User: The target is a MOSC domain-containing protein from Rhodobacterales.

Target sequence: MTARLAEIWRYPIKSHGRERLAGVVLEAGQALPGDRQWALALDGAEAEAGHWAACSNFSRTSRNPQLAPFWAETGAGDAVTLRHAKLGEASFHMDDPADQARLLDWVAPLRPEGQPAATRVLKLEGRGYTDSDFASVTLCNRASHAAVEQQLGQKISPLRWRGNLWVEGLEPWAEWEWVGRDIRLGKALLRGVERTDRCPATMANPETGARDVPTVMALKEGWGHKDFSIRCEVIEGGEITEGCEVTPA

Starting nanobody, numbered sequentially along the chain: QVKLEESGGGLVQAGGSLRLSCAASERLSSNSAMAWFRQAPGAEREFVAVIRWRDGSTYYADSVKGRFTISRDNAKVTVYLQMNNLKREDTAVYFCAVNLEDDHLTDDEWYMYWGQGTQVTVSS

Predicted complex (target, then binder):
């Protein structure tokens, strides 16, 4: 098997953007560095900075598909630049309370009528506000994405899945065999933990923000489940780069 | 892409009745469900009633149970909502929607296609 790491993606603010990386140094027991480090807590949420909380506490794409088209770029320190077709581009120092307030105001026009407003910006270093209740790095298989496209009869953006690591050179669904096993990925060692159960966020178009593709139904009709990708733990830290080899250990 | 067209809304006195209709532009698979949701001004959209396409089984929100009846015409790919004994709190925009999965039938984020909505106003 000659699988290789094709893409690395980070999502600095939960549901609000994505950025591609050429490489990153993984740390044992952590999510991808900076991944979902920030989240926008909804009015009345019981989430606290420094503590993981379930996705229902946060502004998220499954409830607001207009968040899907966000792009992000991290800068020095805690700087994040966001781009969105309807809002333009803006930069924020994420630790600065004035910039946190400005961000909350800036994204507010996208909020659907009747939904609670986001009222706080929360930080969780290292493990981030991942959807899983453990520090995870998500591994996606390009061949499995192509199988979903074949089931749908159309090309769709792989950005819908919001995964961290994209692997090429595998058969479709071969990554299922990696659940419960170790995976050497560049200088890092990962362990497959579980399949990723998908939600309506994947139905949102990352260009338009419309719910326009029935991704979850396609998985169910094609394979009898709603899973795409696997969640991994980082067992040994180390550098990973696009093009590095991916092998079972 | 399925298009949904609602009709039958309007102004009605408390205790009165209305019948809403929603026609789909294409035939639906047996795994589909069609539902009504409603949204009062400033409130979040809420579930009202659903009918499964395969067998016609129905489910209702507690607030409308016994007063509202959802039904369908398979040949016309149309669902209806018969609303009886209307109350002021039933005032809302009513939306027709299609779920493509036999799960999460009361959760609006799982509905793929939506109509434009039809206004129902219940006066005292």
């Amino acid at each position: 098997m000659t699988a290789r790491l094709a893409e690395i993606w980070r999502y600095p603010i939960k549901s609000h953007g994505r950025e591609r990386l050429a490489g990153v140094v993984l740390e044992a027991g952590q999510a991808l560095p900076g991944d979902r480090q920030w989240a926008l807590a909804l009015d009345g949420a019981e989430a606290e900075a420094g503590h993981w909380a379930a996705c229902s506490n946060f502004s998220r794409t499954s409830r607001n598909p207009q968040l899907a088209p966000f792009w992000a770029e991290t800068g020095a320190g805690d700087a994040v630049t966001l781009r969105h077709a309807k809002l333009g581009e803006a930069s924020f120092h994420m630790d600065d309370p004035a910039d946190q307030a400005r961000l909350l105001d800036w994204v507010a026009p996208l909020r659907p009528e009747g939904q609670p407003a986001a009222t706080r910006v929360l930080k969780l270093e290292g493990r981030g506000y991942t959807d899983s209740d453990f520090a995870s790095v998500t591994l996606c298989n390009r061949a499995s994405h192509a199988a979903v496209e074949q089931q749908l009869g159309q090309k769709i953006s792989p950005l819908r899945w919001r995964g961290n690591l994209w692997v090429e050179g595998l058969e479709p669904w071969a990554e299922w065999e990696w659940v419960g096993r170790d995976i050497r990925l560049g200088k890092a060692l990962l362990r497959g933990v579980e399949r990723t159960d998908r939600c309506p966020a994947t139905m949102a178009n990352p260009e338009t923000g419309a719910r326009d593709v029935p991704t979850v139904m396609a998985l169910k009709e094609g394979w009898g489940h709603k899973d795409f990708s696997i969640r991994c733990e980082v067992i040994e830290g180390g550098e990973i780069t696009e093009g590095c080899e991916v092998t079972p250990a | 892409q399925v298009k949904l067209e609602e009709s039958g809304g309007g102004l009605v006195q408390a205790g009165g009745s209305l019948r809403l209709s929603c026609a789909a532009s294409e035939r639906l698979s047996s795994n589909s469900a069609m539902a009504w949701f409603r949204q009062a001004p400033g409130a979040e959209r809420e579930f009202v009633a659903v009918i499964r396409w395969r067998d016609g089984s129905t489910y209702y929100a507690d607030s409308v149970k016994g007063r509202f009846t959802i039904s369908r015409d398979n040949a016309k790919v149309t669902v209806y909502l018969q609303m009886n004994n209307l109350k002021r709190e039933d005032t809302a925009v009513y939306f027709c929607a299609v779920n493509l999965e036999d799960d999460h039938l009361t959760d609006d984020e799982w509905y793929m296609y939506w109509g434009q909505g039809t206004q129902v106003t219940v006066s005292s």

Advisor: All structures and binding outcomes discussed here are computed predictions, and none comes from an assay.

User: The binder's D103, in CDR3, only grazes the target's K220 and K226. What does D103E do?

Advisor: It brings a predicted gain, and this variant becomes the current lead. E103 forms salt bridges with both lysines, and the backbone of the binder's E101 gains a hydrogen bond to K220. Glutamate carries the same charge one carbon farther out, which probably supplies the reach that aspartate lacks.

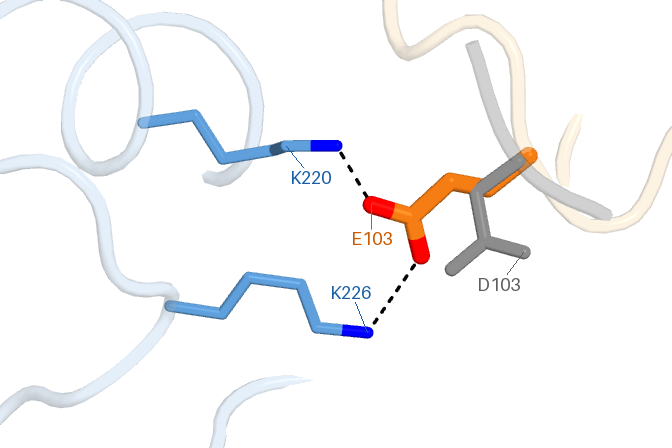
D103E is shown beside the target's K220 and K226, with the old side chain gray, the new one orange and target residues blue. Each close-up shows one of several predicted models, with close polar atoms joined by dashes; the text goes by what most predictions agree on, which may be fewer bonds.

User: In CDR3, L100 rests against the target's P214 and M217, while E103 pairs with the two lysines. What about L100S with E103H?

Advisor: Computed binding goes down sharply, so neither substitution is kept. The binder cannot be placed reliably enough to read new contacts. Losing a hydrophobic side chain and a negative charge together could explain the drop, but their shares cannot be separated.

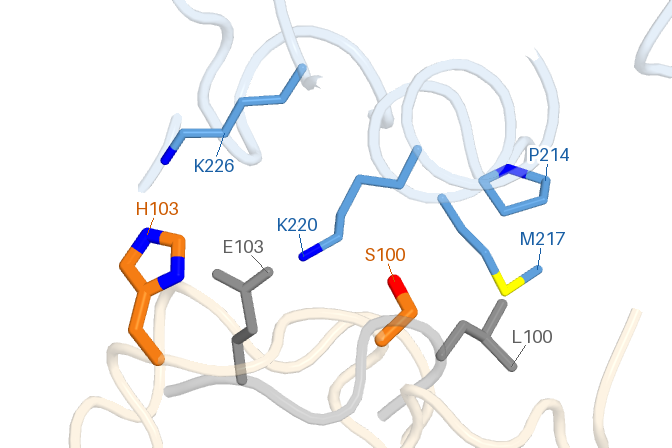
L100S and E103H are shown with the target's P214, M217, K220 and K226.

User: The binder's Y113, in CDR3, has no consistent contact with the target. How does Y113L fare?

Advisor: It is predicted to bind worse and is set aside. Leucine makes no lasting contact either. Elsewhere, the binder's E109 gains contact with the target's P200, while E101 loses its backbone hydrogen bond to K220. The tyrosine may help shape the loop, though the contacts do not establish that.

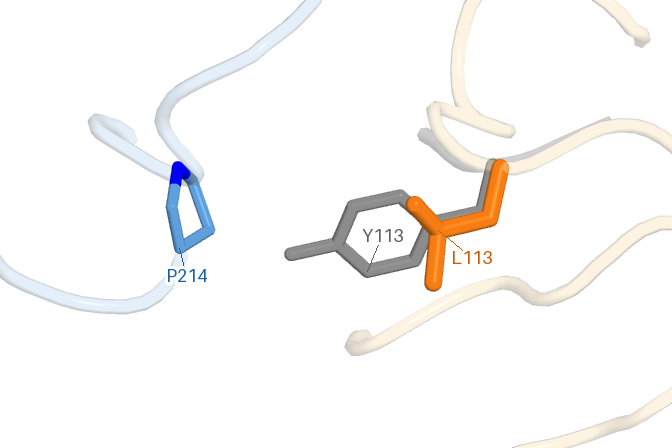
Y113L is shown near the target's P214.

User: M112, in CDR3, lies against the target's M203, R211, D212, V213 and P214. What happens with M112F?

Advisor: This substitution is expected to enhance affinity, and it joins E103 in the current lead. Phenylalanine touches the same five residues, so any advantage presumably lies in the fit. A broad, rigid ring may cover the nonpolar surfaces of M203, V213 and P214 better than flexible methionine.

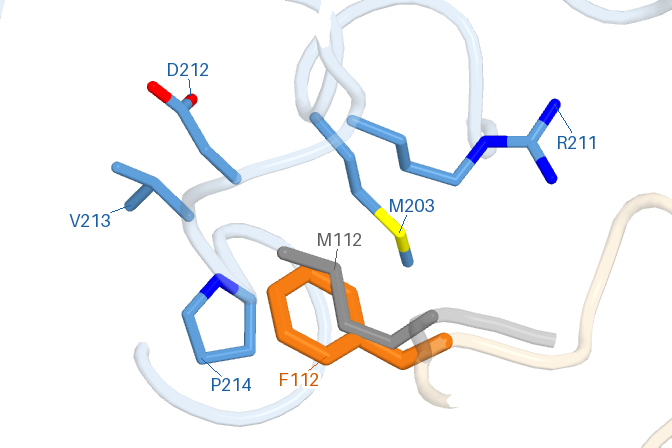
M112F is shown among the target's M203, R211, D212, V213 and P214.

User: N31, in CDR1, makes no regular target contact, and H104, in CDR3, just brushes the target's K226. What if N31G and H104G are combined?

Advisor: The result is a large predicted loss, and the current lead stands. Neither glycine holds a target contact. The binder's L100 loses the target's P214, although E109 picks up P200. These small shifts hardly explain such a drop. Glycine may make the loops too flexible, but either substitution could be responsible.

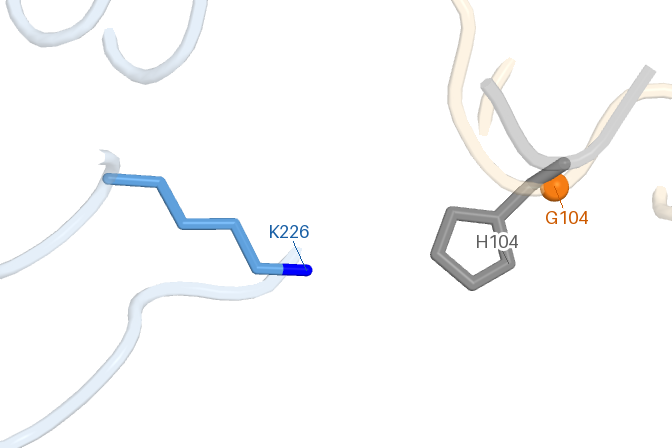
H104G is shown next to the target's K226.

User: The binder's E101, in CDR3, sits against the target's V216, M217 and K220, with hydrogen bonds to the M217 backbone and from its own backbone to K220. E103 bridges K220 and K226. What about E101S with E103T?

Advisor: Computed binding goes down, so both glutamates stay. S101 retains only the backbone bond to K220, and T103 scarcely reaches that lysine. The binder's W110 gains contact with K226, but this apparently cannot offset the lost packing and salt bridges. The cost cannot be assigned to either substitution alone.

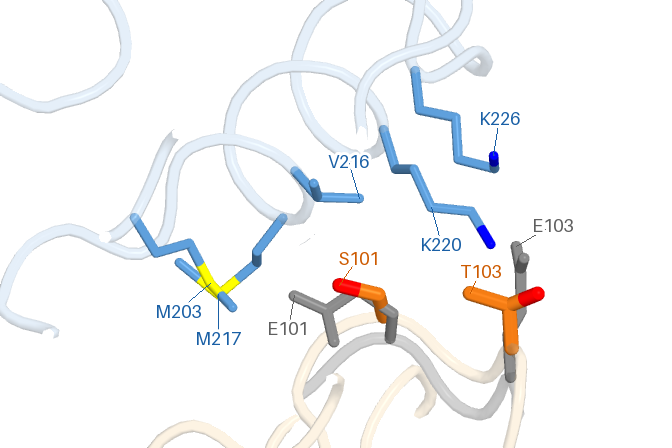
E101S and E103T are shown with the target's M203, V216, M217, K220 and K226.

User: L105, in CDR3, has no stable contact with the target. What does L105P do?

Advisor: It is expected to reduce affinity and is not carried forward. Proline also stays off the target, but neighboring contacts rearrange. The binder's L100 loses P214, and E101 trades its V216 contact and M217 hydrogen bond for a salt bridge with K220. E109 and F112 gain contact with the target's P200 and M217, respectively. Proline's constrained backbone may push the loop into a less suitable shape.

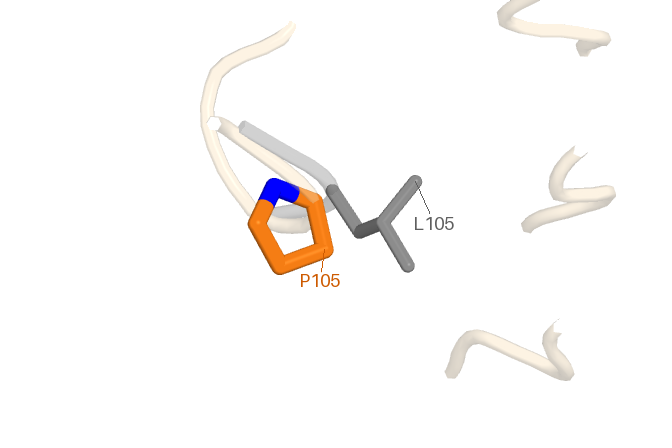
L105P is shown with no target residue close enough to be drawn.

User: E101 still touches the target's V216, M217 and K220. How does E101T compare?

Advisor: Predicted binding is essentially unchanged, and the current lead remains. Threonine keeps contact with V216 and M217, along with the backbone bond to K220, but gives up the packing on K220 and the hydrogen bond to M217. The binder's framework R45 also comes near the target's like-charged R211. The even result suggests that position 101 does not need a negative charge.

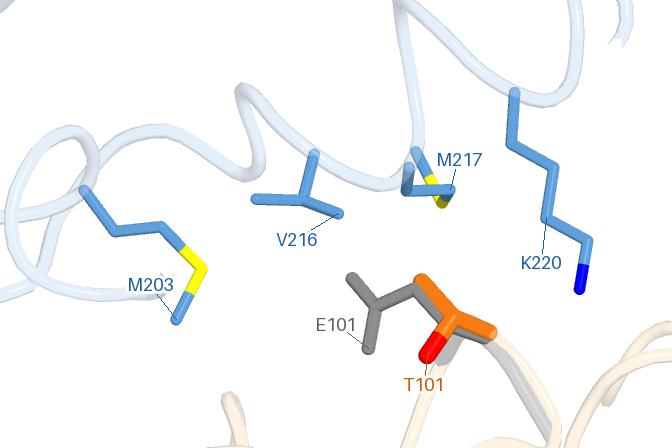
E101T is shown beside the target's M203, V216, M217 and K220.

User: S30, in CDR1, has no persistent target contact, and E101 has its contacts with V216, M217 and K220. What about S30D with E101V?

Advisor: The pair is predicted to bind better, and both substitutions enter the current lead. D30 makes no lasting contact. V101 nestles against all three target residues and keeps the backbone bond to K220, losing the hydrogen bond to M217, while the binder's W110 gains contact with K226. Valine plausibly suits this largely nonpolar stretch of helix, but without either substitution tested alone, the credit belongs to the pair.

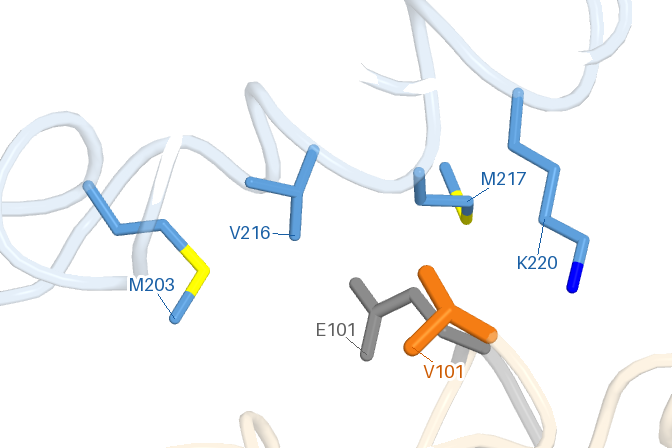
E101V is shown with the target's M203, V216, M217 and K220.

User: The binder's F112 now contacts the target's M203, D212, V213 and P214. What comes of F112Y?

Advisor: That gives a predicted loss, so phenylalanine stays. Tyrosine keeps all four contacts and adds hydrogen bonds to the backbone of D212 and V213, but the binder's W110 loses the target's V216. Accommodating the hydroxyl may shift the loop or cost more in lost hydration than the new bonds repay.

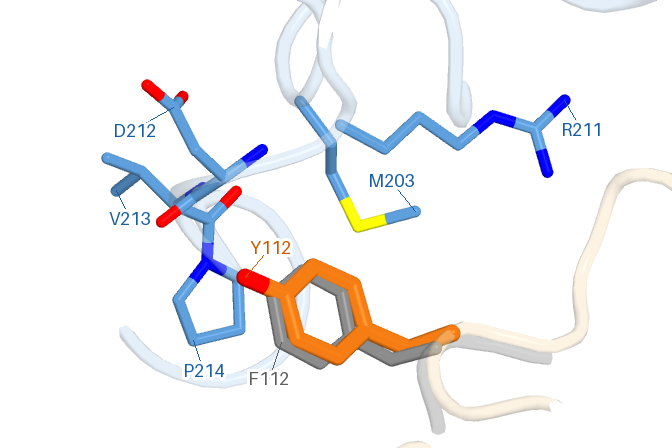
F112Y is shown among the target's M203, R211, D212, V213 and P214.

User: The binder's V101 lies against the target's V216, M217 and K220. Does V101Q change anything?

Advisor: Computed binding stays about level, and valine is retained. Glutamine keeps the V216 contact and the backbone bond to K220, but no longer packs against M217 or K220. The position seems to tolerate a polar side chain, although the contacts do not show why the reduced packing costs so little.

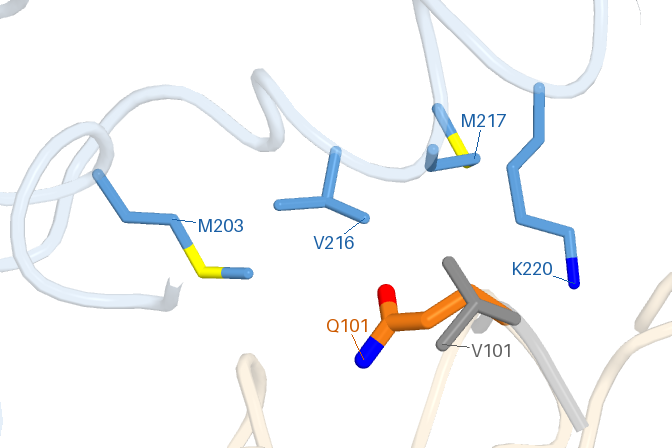
V101Q is shown beside the target's M203, V216, M217 and K220.

User: D108, in CDR3, forms a salt bridge with the target's R63. What about D108M?

Advisor: There is no clear predicted gain or loss, so the current lead holds. Methionine only skims R63, and the binder's E109 loses its hydrogen bond and packing with the target's S62. The binder's E44 and E109 also pair with R63, which may make the charge at 108 dispensable.

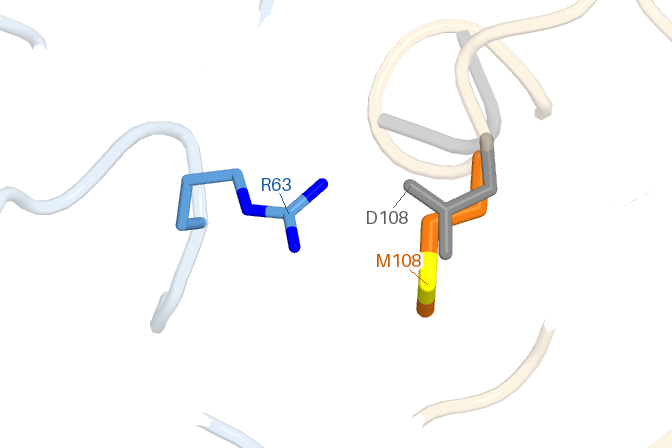
D108M is shown next to the target's R63.

User: Back at V101, which touches the target's V216, M217 and K220, how does V101F fare?

Advisor: Computed binding goes down, and the variant is dropped. Phenylalanine keeps V216, K220 and the backbone bond, but reaches K226 in place of M217. The binder's R45 again approaches the target's R211, though that also occurs with threonine at no clear cost. The ring may simply be too bulky to sit well against this helix.

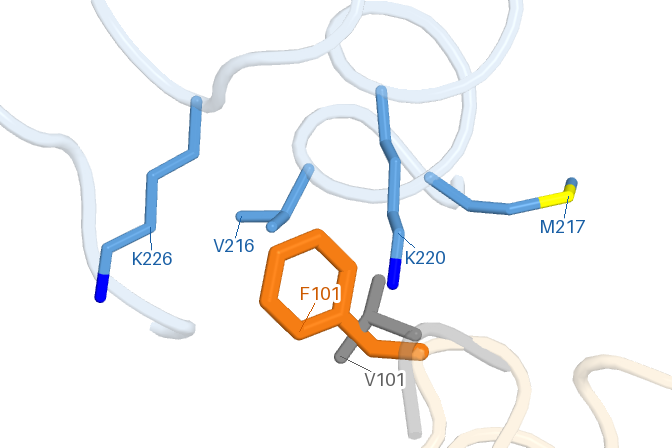
V101F is shown with the target's V216, M217, K220 and K226.

User: With valine covering those same three helix residues, what does V101A do?

Advisor: Alanine is expected to reduce affinity, so valine stays. Only the backbone bond to the target's K220 survives, and a single methyl group is probably too short to reach the surface. Glutamate, threonine, valine and glutamine all touch V216, which, together with the phenylalanine result, suggests a preference for moderate size.

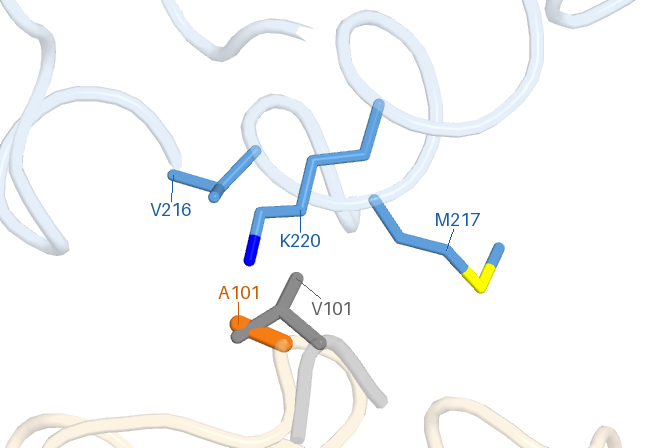
V101A is shown beside the target's V216, M217 and K220.

User: The binder's F112 covers the target's M203, D212, V213 and P214. What happens with F112V?

Advisor: It is predicted to bind far worse and is discarded. Valine touches M203, R211 and P214 but misses D212 and V213. The binder's V101 also loses its packing on K220, and W110 loses K226. A short, branched side chain probably underfills this site and unsettles the rest of the loop.

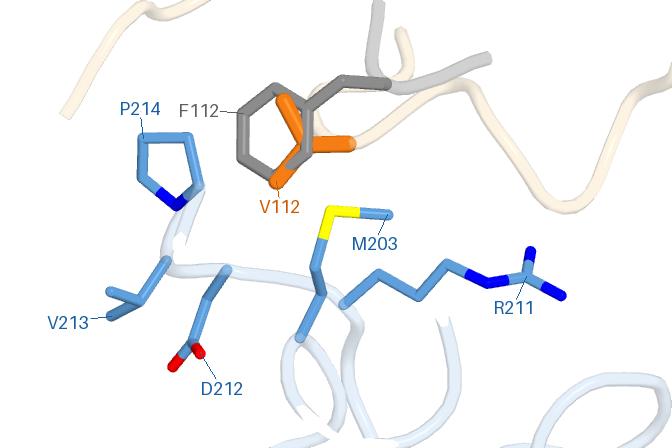
F112V is shown among the target's M203, R211, D212, V213 and P214.

User: The binder's D108 still pairs with the target's R63. What about D108P?

Advisor: Predicted binding is much the same, and aspartate is kept. Proline makes no sustained target contact, and the binder's E109 again loses its interactions with S62. As with methionine, both this salt bridge and the S62 contacts appear expendable.

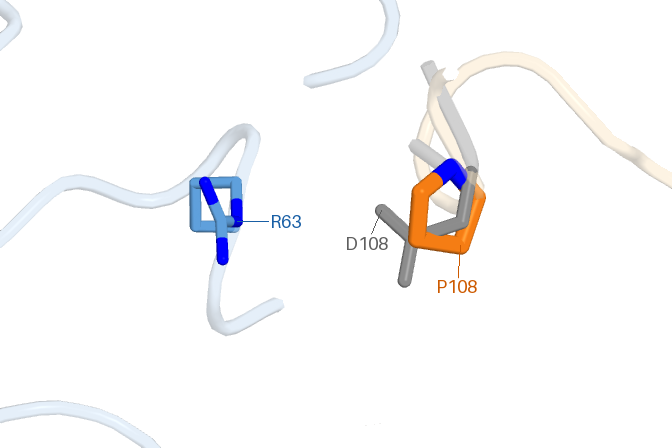
D108P is shown near the target's R63.

User: Which design is best overall?

Advisor: The current lead, carrying S30D, E101V, D103E and M112F, is predicted to bind far better than the starting nanobody, and its interface is modelled with confidence.

Final sequence: QVKLEESGGGLVQAGGSLRLSCAASERLSDNSAMAWFRQAPGAEREFVAVIRWRDGSTYYADSVKGRFTISRDNAKVTVYLQMNNLKREDTAVYFCAVNLVDEHLTDDEWYFYWGQGTQVTVSS

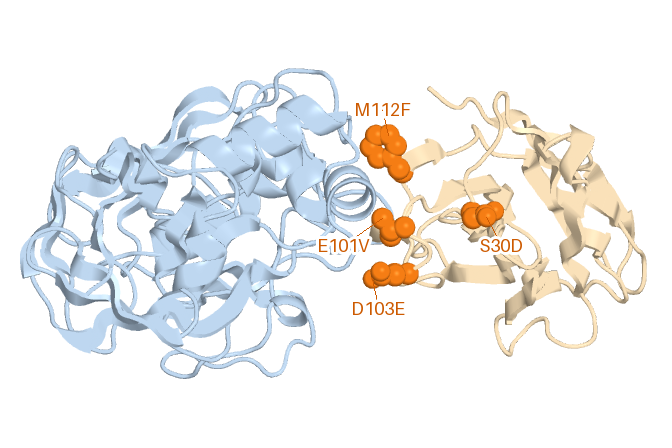
The final complex is shown with the target pale blue, the binder pale orange and the side chains that differ from the start as orange spheres.

User: What does this target want from a binder?

Advisor: The predictions favor a CDR3 that combines nonpolar packing with well-placed negative charge. At binder position 112, phenylalanine does best against the target's M203, V213 and P214, ahead of methionine, tyrosine and especially valine. At 103, glutamate reaches the target's K220 and K226 better than aspartate. At 101, a medium-sized side chain that touches the target's V216, such as valine or glutamine, is favored over alanine or phenylalanine.

The binder's L100 on M217, W110 on C199, P200, V216 and K226, and E109 on R63 complete the main CDR3 contacts. From the framework, E44 pairs with the target's R63, while Q39 and G42 hydrogen-bond to its E113. None of these binder residues is varied alone, so their individual worth is uncertain.

Position 108 is tolerant, but little direct contact does not make a position free to change. The predictions disfavor leucine at 113, proline at 105 and paired glycines at 31 and 104, probably because this target needs the binder's loops to hold their shape.